The target was a carrier domain-containing protein from Actinomycetes, possibly a single domain of it.

Target sequence: MNERVSEPVSLRVSAEQAEADIADVLFAEVADLDGQADLRDQGMDSVRVMELVERWRSAGVENLDYPALAEDQRLTRWLAVLAELQSPTDGADVPTG

Starting nanobody, numbered sequentially along the chain: QVQLQESGGGLVQAGSSLRLACAATGSIFNIDVMGWYRQAPGKQRGMVAIIAANGLTAYADSVKGRFTISRDNAKNTVYLQMNSLKPEDTATYYCHAHEDYKVGGTWRYGNYWGQGTQVTVSS

Backbone model:
């Protein structure tokens, strides 16, 4: 039961999906995440970060790596990193601009 | 505060093996993840492999089955065994180490990079 006739060339991991994934690895609810607080104070650790990196790379976020998340471990920062990595940019390497 | 020293790079023929090593020294508190990244001229730096202190690993698809990462926690040293090398593996290989720790109740992060070691694989 696949409803996708044509998948848009857009976010492979939406902000909503990223929040759900973060909450999942923390065994928490999305509503309980504090977007401005350090995720380390909310139970994040290196193994959970590695899990998220693997999930999001497997979902198609090219160029995501561990340092990109590890440098600043706030939810709002991670959402910005994911958006940037999935954004077509002036790099001109994106097929058909 | 933390210095990373890579070694083991070189010029080799396709199909050869190399073993990279990277030792962390200095004011080390808690290195939770170490890893290898590579960058060829004109390309973005990309993940090769990472390893957590508990031994959990992750690899880029392009190196799975050919490269093996390992670490010696007592020496704060990470290794990359590179087998079946291909010309597309040619790059500068950088060691990365991440640490986190508390100082006075505040989390502090360290993100450390080595100077890089060249791996050149000729056909």
């Amino acid at each position: 039961m696949n409803e996708r006739v044509s998948e848009p060339v857009s976010l492979r991991v939406s902000a909503e999906q990223a929040e759900a994934d973060i909450a999942d690895v923390l065994f928490a609810e999305v509503a309980d995440l504090d977007g401005q607080a350090d995720l380390r104070d909310q139970g994040m650790d290196s193994v959970r970060v590695m899990e998220l990196v693997e999930r999001w790379r497997s979902a198609g976020v090219e160029n995501l790596d561990y340092p990109a998340l590890a440098e600043d471990q706030r939810l709002t920062r991670w959402l910005a990193v994911l958006a940037e990595l999935q954004s077509p940019t002036d790099g001109a390497d994106v097929p058909t601009g | 505060q933390v210095q990373l020293q890579e070694s083991g790079g070189g010029l080799v023929q396709a199909g050869s093996s190399l073993r990279l090593a990277c030792a962390a020294t200095g004011s080390i508190f808690n290195i939770d993840v170490m890893g290898w990244y590579r960058q060829a001229p004109g390309k973005q730096r990309g993940m090769v492999a990472i390893i957590a202190a508990n031994g959990l690993t992750a690899y880029a698809d392009s190196v799975k089955g050919r490269f093996t990462i390992s670490r010696d926690n007592a020496k704060n040293t990470v290794y990359l065994q590179m087998n079946s090398l291909k010309p597309e593996d040619t790059a500068t290989y950088y060691c990365h180490a991440h640490e986190d720790y508390k100082v006075g109740g505040t989390w502090r992060y360290g993100n450390y990079w080595g100077q890089g070691t060249q791996v050149t694989v000729s056909s």

All structures and outcomes here were computed, and none has been tested by experiment.

## Mutant 1: I50F and Y109T

In silico, I50F in CDR2 together with Y109T in CDR3 greatly lowered affinity relative to the starting design, our first reference. Phe50 kept the isoleucine's contacts with target Met50 and Tyr66 and added Pro67, but binder Ala52 lost Met50. Tyr109 had hydrogen-bonded to target Asp38 and rested against Arg40, whereas threonine only hydrogen-bonded to Arg40. Either replacement could have been responsible, and neither was kept.

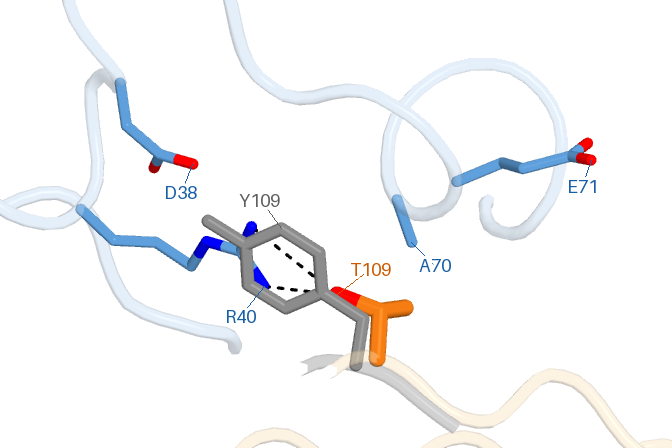
Y109T is shown with target Asp38, Arg40, Ala70 and Glu71, with the old side chain gray, the new one orange and target residues blue. Throughout, dashed lines are the polar contacts of just the one model drawn; only those that persist from model to model count as bonds in the text.

## Mutant 2: V33M

Versus the reference, V33M in CDR1 was predicted to bind worse. Valine had leaned on target Tyr66, and the longer methionine also reached Ser46 and Met50. Binder Ala58 gained target Glu54, but binder Ile50 lost Tyr66 and binder Ala52 lost Met50. The extra length may have displaced its neighbors, and valine stayed.

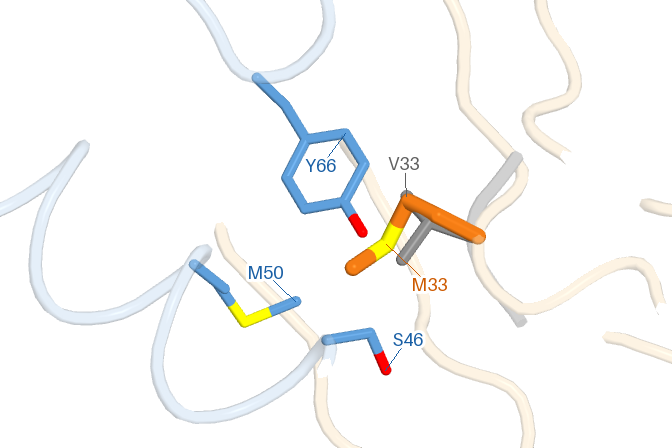
V33M is shown with target Ser46, Met50 and Tyr66.

## Mutant 3: D100E

For D100E in CDR3, predicted binding was about level. Both acids lay against target Arg40 and formed a salt bridge with it, so the extra methylene seemed to matter little. The reference kept aspartate.

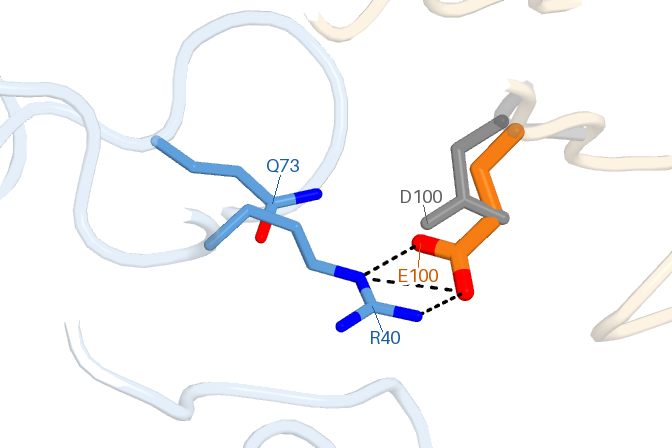
D100E is shown with target Arg40 and Gln73.

## Mutant 4: L56K and H98F

In silico, L56K in CDR2 with H98F in CDR3 raised affinity, and this mutant became the reference. Leu56 had touched only target Met50. Lysine lay along Val47, Met50 and Glu51 and formed a salt bridge with Glu54, a sensible arrangement for a greasy stem with a positive tip on a partly acidic helix.

Phe98 gave up the histidine's hydrogen bond to the backbone of target Ala70, but kept the packing on Tyr66 and Ala70 and extended it to Glu71. Elsewhere, binder Asp32 switched from packing to hydrogen bonding with target Ser46, binder Ala58 met Glu54, and binder Tyr109 traded Asp38 and Arg40 for Glu71. This comparison could not divide the credit between the replacements.

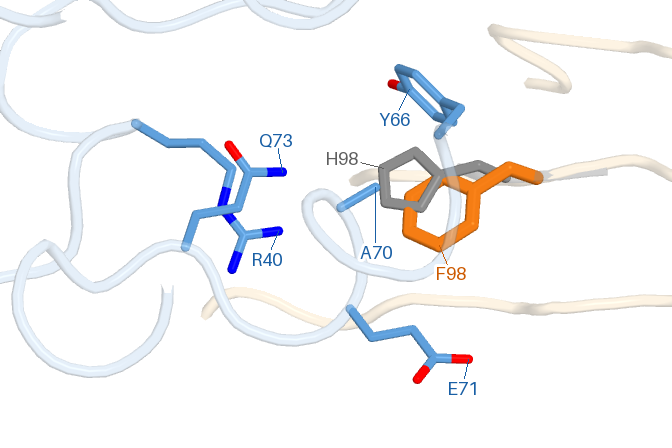
H98F is shown with target Arg40, Tyr66, Ala70, Glu71 and Gln73.

## Mutant 5: D100H

Versus the new reference, D100H was expected to bind worse. Histidine touched target Arg40 and hydrogen-bonded to it, but the aspartate's salt bridge was gone. Binder Tyr109 regained target Asp38 and binder Trp113 touched Pro67, which apparently did not make up for the missing charge. Aspartate stayed.

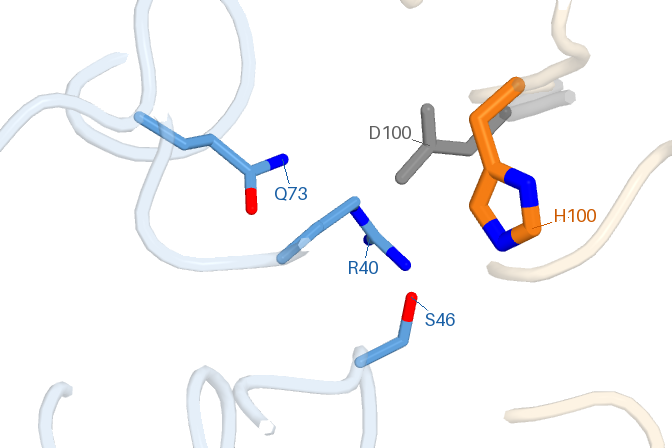
D100H is shown with target Arg40, Ser46 and Gln73.

## Mutant 6: F98L

With F98L, predicted binding went down. Leucine still covered target Tyr66 and Ala70 but fell short of Glu71, and binder Asn111 lost its hydrogen bond to that glutamate. New contacts from binder Asp100 to target Gln73 and binder Tyr109 to Ala70 did not compensate. Phenylalanine was retained, its broad ring probably being the better fit for this helical surface.

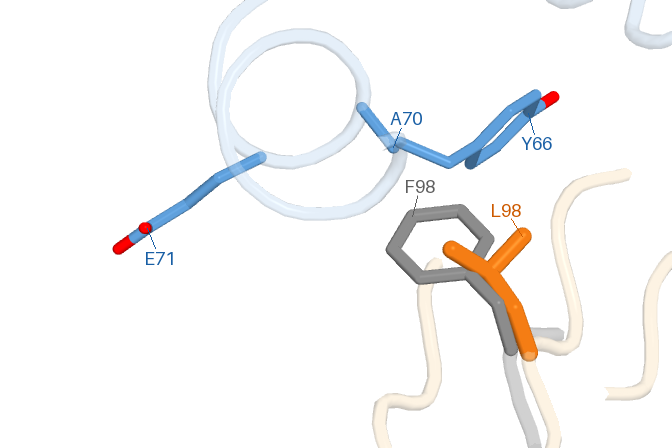
F98L is shown with target Tyr66, Ala70 and Glu71.

## Mutant 7: V33L

In silico, V33L lowered affinity sharply and was dropped. Leucine added target Met50 to the valine's Tyr66 contact. Binder Asp32 gained a salt bridge to target Arg40, and binder Tyr109 and Trp113 picked up Asp38 and Pro67. However, binder Ala58 left target Glu54, and both Phe98 and Asn111 left Glu71. As with methionine, a larger side chain seemed to unsettle the surrounding fit.

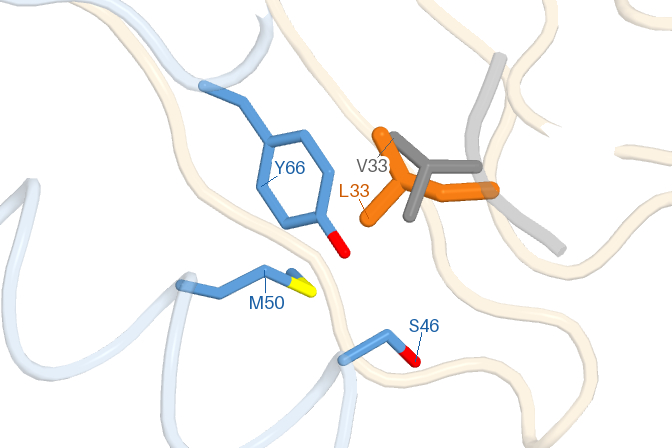
V33L is shown with target Ser46, Met50 and Tyr66.

## Mutant 8: V33Q

Versus the reference, V33Q was predicted to bind far worse. Glutamine touched target Tyr66 just as valine had, and binder Trp113 gained Pro67, but binder Phe98 and Asn111 again lost Glu71. A longer, polar side chain thus did no better than the longer hydrophobic ones, which suggested that valine's compact shape mattered. It remained in place.

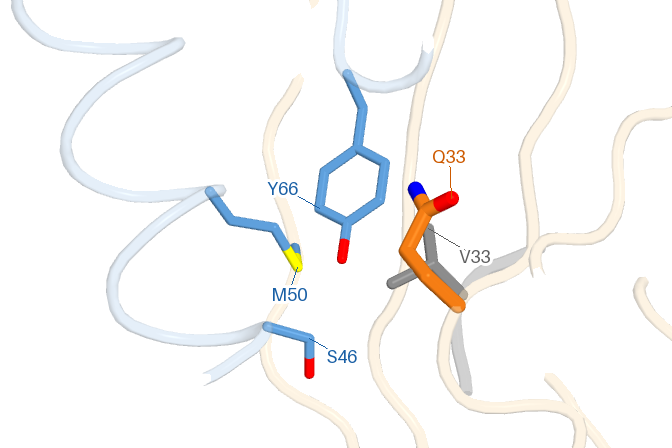
V33Q is shown with target Ser46, Met50 and Tyr66.

## Mutant 9: A52T

For A52T in CDR2, predicted binding fell steeply. Alanine had only grazed target Ser46, Val47 and Met50, while threonine pressed on Ser46 and Met50. Meanwhile binder Phe98 lost target Glu71. Perhaps there was too little room beside this helix for a branched side chain, and the nanobody shifted in response. Alanine was kept.

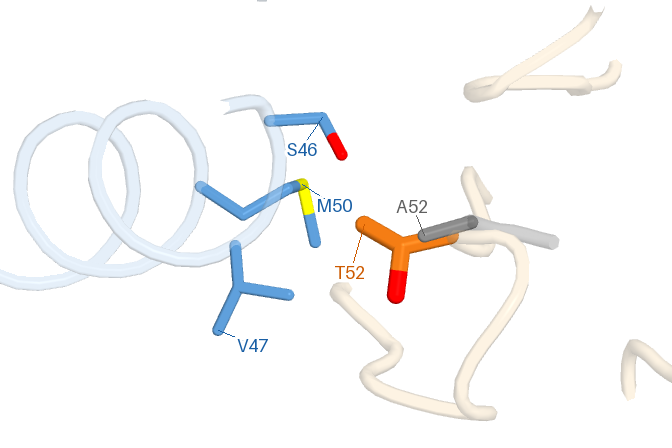
A52T is shown with target Ser46, Val47 and Met50.

## Mutant 10: W107K and N111Y

In silico, W107K with N111Y, both in CDR3, lowered affinity greatly. Trp107 had rested on target Asp38 and Arg40 and hydrogen-bonded to Asp41, while Asn111 had hydrogen-bonded to Glu71. The mutant could not be placed reliably on the target, so its contacts were unknown. Losing the broad indole or adding a bulky ring at 111 could each have done the damage. Both replacements were discarded.

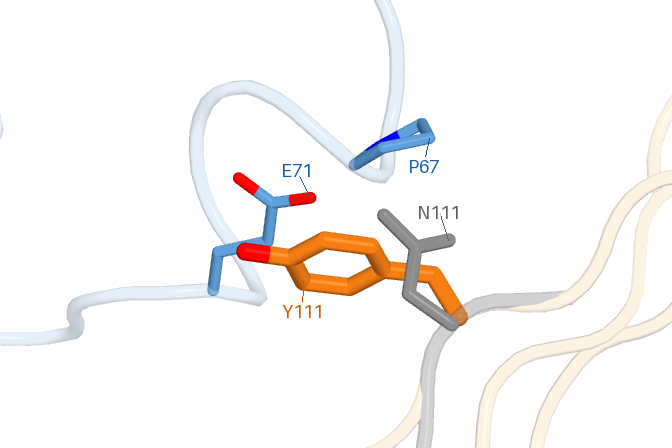
N111Y is shown with target Pro67 and Glu71, with the mutant laid onto the earlier design's pose.

## Mutant 11: I51F

Versus the reference, I51F in CDR2 was computed to bind much worse and was set aside. Isoleucine had merely brushed target Met50, phenylalanine made no consistent target contact, and binder Asn111 lost its bond to Glu71. These contacts hardly explained so large a drop. This position usually faces a nanobody's core, so the ring may have disturbed the loop's support.

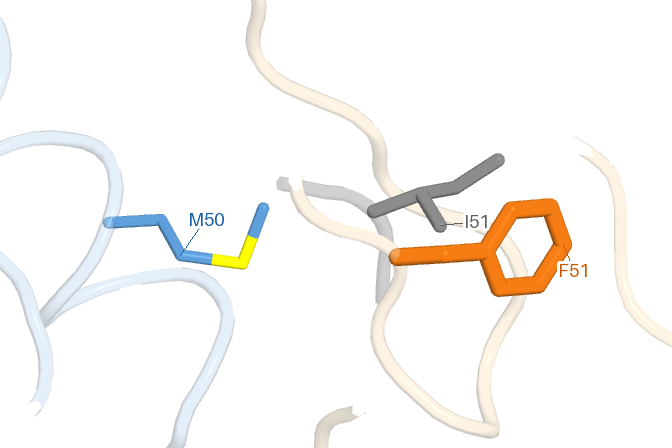
I51F is shown with target Met50.

## Mutant 12: K56R and F98L

With K56R and F98L together, predicted binding declined. Arginine preserved the lysine's packing on target Val47, Met50 and Glu51 and its salt bridge to Glu54, and added a bridge to Glu51. Leu98 again missed target Glu71, and binder Asn111 again lost its bond there. Since F98L had been unfavorable alone, arginine could not be blamed, but it did not rescue the pair. Neither was kept.

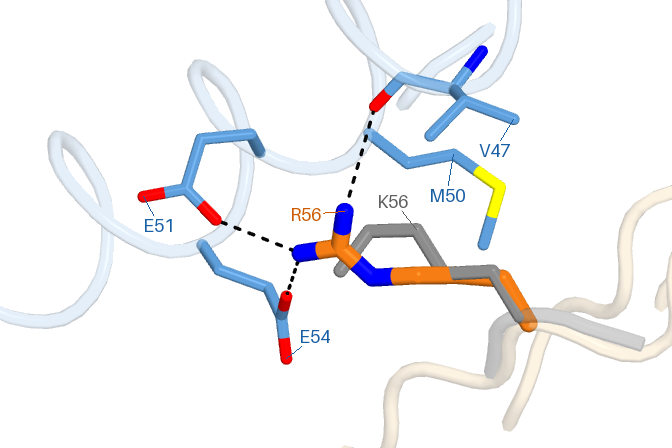
K56R is shown with target Val47, Met50, Glu51 and Glu54.

## Mutant 13: N111S

In silico, N111S in CDR3 raised affinity, and this mutant became the reference. Serine preserved the asparagine's hydrogen bond to target Glu71 and also packed against that residue. A shorter hydrogen-bond donor plausibly let the loop sit closer to the helix. With no accompanying replacement, the gain belonged to this one.

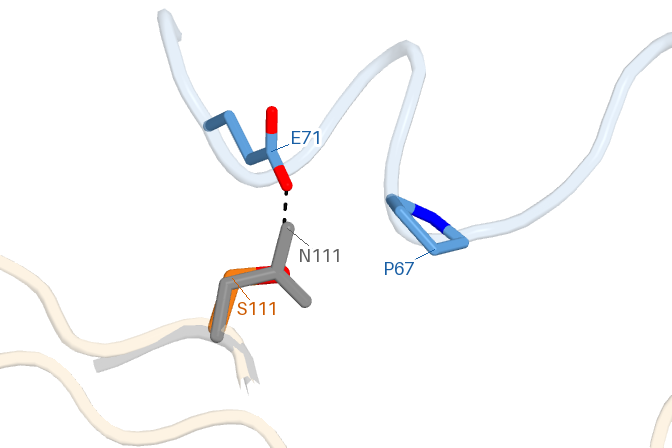
N111S is shown with target Pro67 and Glu71.

## Mutant 14: I50L

Versus the new reference, I50L was expected to bind worse. Leucine touched target Met50 and Tyr66, as isoleucine had, and binder Lys64 even gained a salt bridge to target Glu54. The contacts did not account for the decline, although the different branching might have fitted less comfortably. Isoleucine stayed.

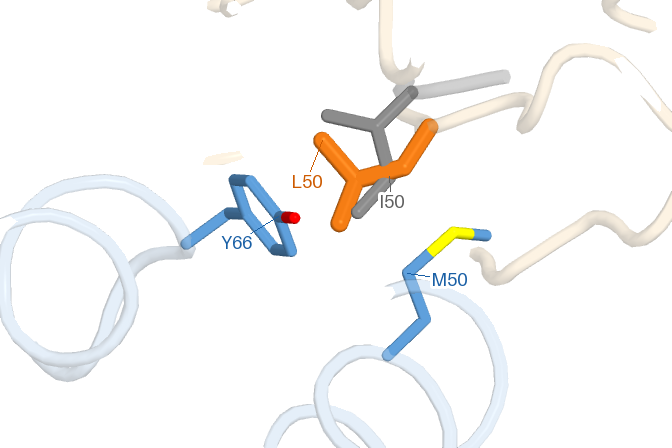
I50L is shown with target Met50 and Tyr66.

## Mutant 15: V33T and F98H

For V33T with F98H, predicted binding dropped a long way. Threonine, close to valine in shape, stayed on target Tyr66 and added a hydrogen bond to it. His98 kept target Tyr66 and Ala70 but not Glu71. Binder Met47 also lost target Arg57, and binder Lys56 lost Met50. Both replacements added polarity around Tyr66, which may have been costly, but their effects could not be separated. Neither was carried forward.

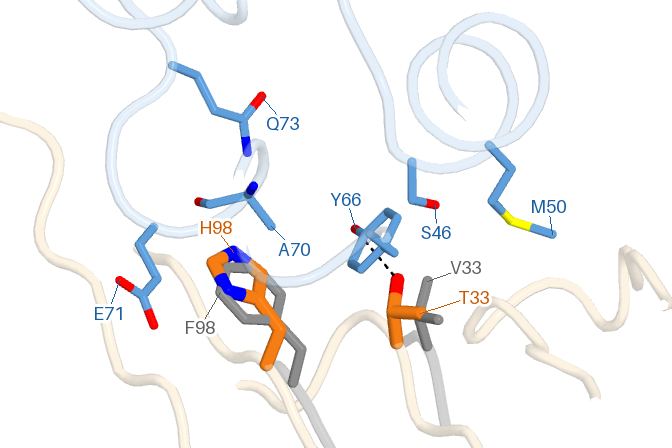
F98H and V33T are shown with target Ser46, Met50, Tyr66, Ala70, Glu71 and Gln73.

## Mutant 16: D32E and D100R

In silico, D32E in CDR1 with D100R in CDR3 lowered affinity substantially. Glu32 touched target Ser46 without the aspartate's hydrogen bond. Arg100 put a positive charge against target Arg40 where there had been a salt bridge, and binder Trp107 lost Asp38. Repulsion was a likely contributor, in line with the histidine result, though D32E may have shared the blame. Both aspartates stayed.

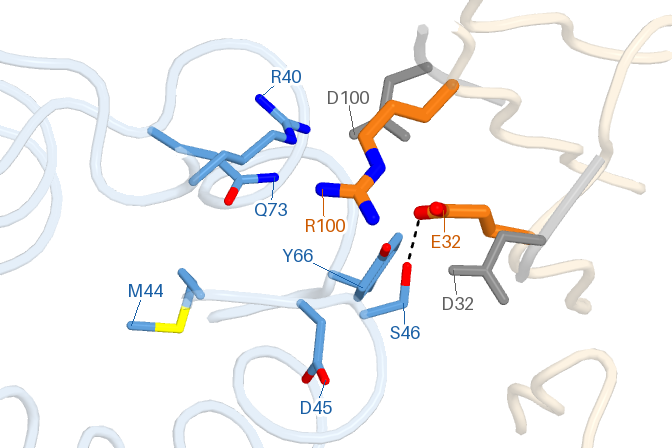
D100R and D32E are shown with target Arg40, Met44, Asp45, Ser46, Tyr66 and Gln73.

## Mutant 17: D100E

Versus the reference, which now carried Lys56, Phe98 and Ser111, D100E was predicted to bind about equally well. Glutamate maintained the salt bridge to target Arg40 and added a hydrogen bond to Gln73, with no evident benefit. Again the charge appeared to matter more than the length, and the reference was unchanged.

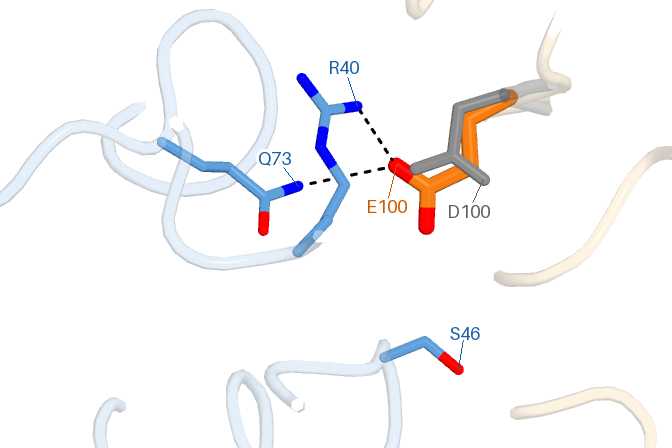
D100E is shown with target Arg40, Ser46 and Gln73.

## Mutant 18: I50A

With I50A, predicted binding held roughly steady. Alanine kept target Met50 but gave up the isoleucine's contact with Tyr66. Binder Tyr37 left target Pro67 and hydrogen-bonded to Asp65, binder Met47 also met Asp65, and binder Asn54 reached Val47. The binder's Asp32 lost its bond to target Ser46, and its Ala58 lost Glu54. These gains and losses may have canceled out, and the reference kept isoleucine.

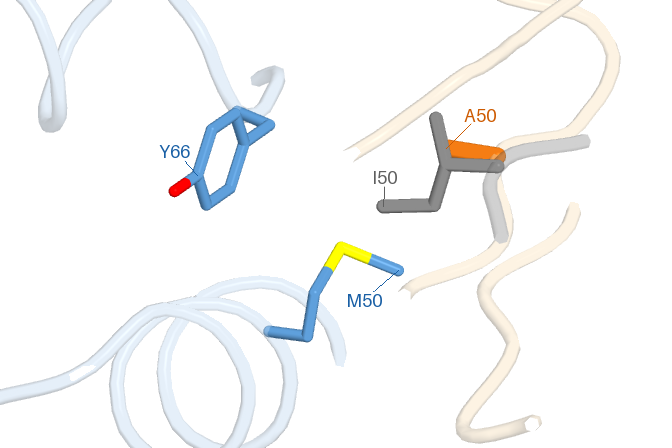
I50A is shown with target Met50 and Tyr66.

## Mutant 19: I50Q

In silico, I50Q lowered affinity and was not kept. Glutamine touched target Tyr66 but lost the isoleucine's contact with Met50. A polar amide probably suited this hydrophobic spot poorly. Hydrophobicity could not be the whole explanation, however, since leucine had also fared worse while little alanine was tolerated.

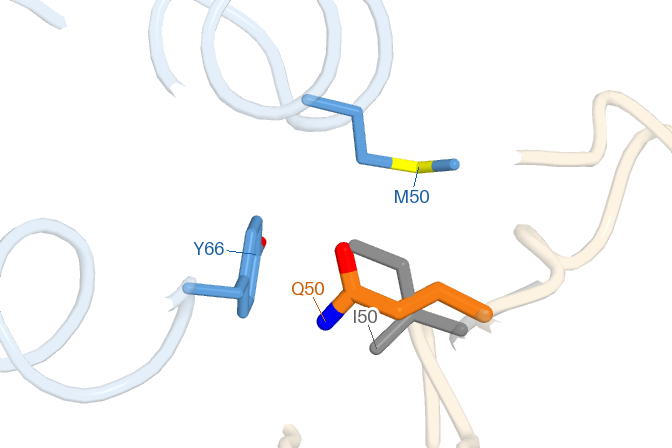
I50Q is shown with target Met50 and Tyr66.

## The final design and what the predictions favored

The best design was mutant 13, carrying L56K, H98F and N111S. It was predicted to bind far better than the starting nanobody, and its interface was modeled with confidence.

Final sequence: QVQLQESGGGLVQAGSSLRLACAATGSIFNIDVMGWYRQAPGKQRGMVAIIAANGKTAYADSVKGRFTISRDNAKNTVYLQMNSLKPEDTATYYCHAFEDYKVGGTWRYGSYWGQGTQVTVSS

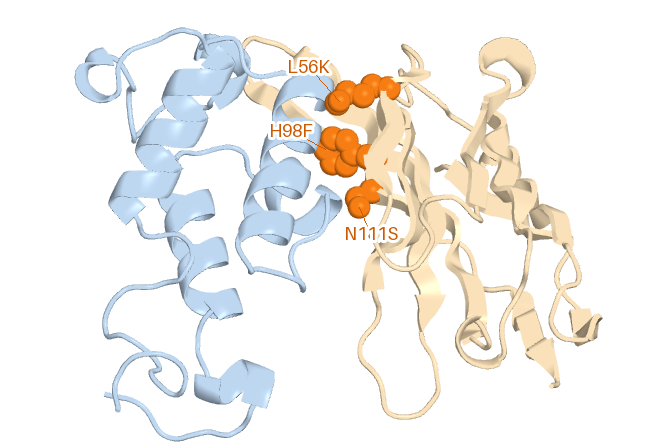
The whole final complex is shown with the target pale blue, the binder pale orange and the side chains that differ from the start as orange spheres.

Around target Met50 and Tyr66, the predictions favored compact, nonpolar binder residues: valine at 33, alanine at 52, and isoleucine or alanine at 50. At target Tyr66, Ala70 and Glu71, they preferred phenylalanine to leucine at binder position 98, with a small hydrogen-bonding serine at 111. Many weaker mutants lost contact with Glu71, even when the replacement lay elsewhere.

Opposite target Arg40, they favored an acid of either length at binder position 100. Lysine at binder position 56 lay on target Val47 and Met50, although its benefit was never isolated and its salt bridge to Glu54 was absent from the final model.

Other contacts completed the modeled interface without being tested singly. Binder Trp107 covered target Asp38 and Arg40 and bonded to Asp41, binder Lys102 paired with Asp41, and binder Asp32 bonded to Ser46. Binder Tyr37, His96 and Trp113 gathered on target Pro67, while framework Gln44 and Met47 met target Asn63 and Arg57, respectively.

The predictions argued against larger side chains at binder positions 33, 51 and 52, leucine or glutamine at 50, and loss of the negative charge at 100. They favored preserving the snug fit around target Met50, Tyr66 and Glu71 over adding contacts that disturbed it.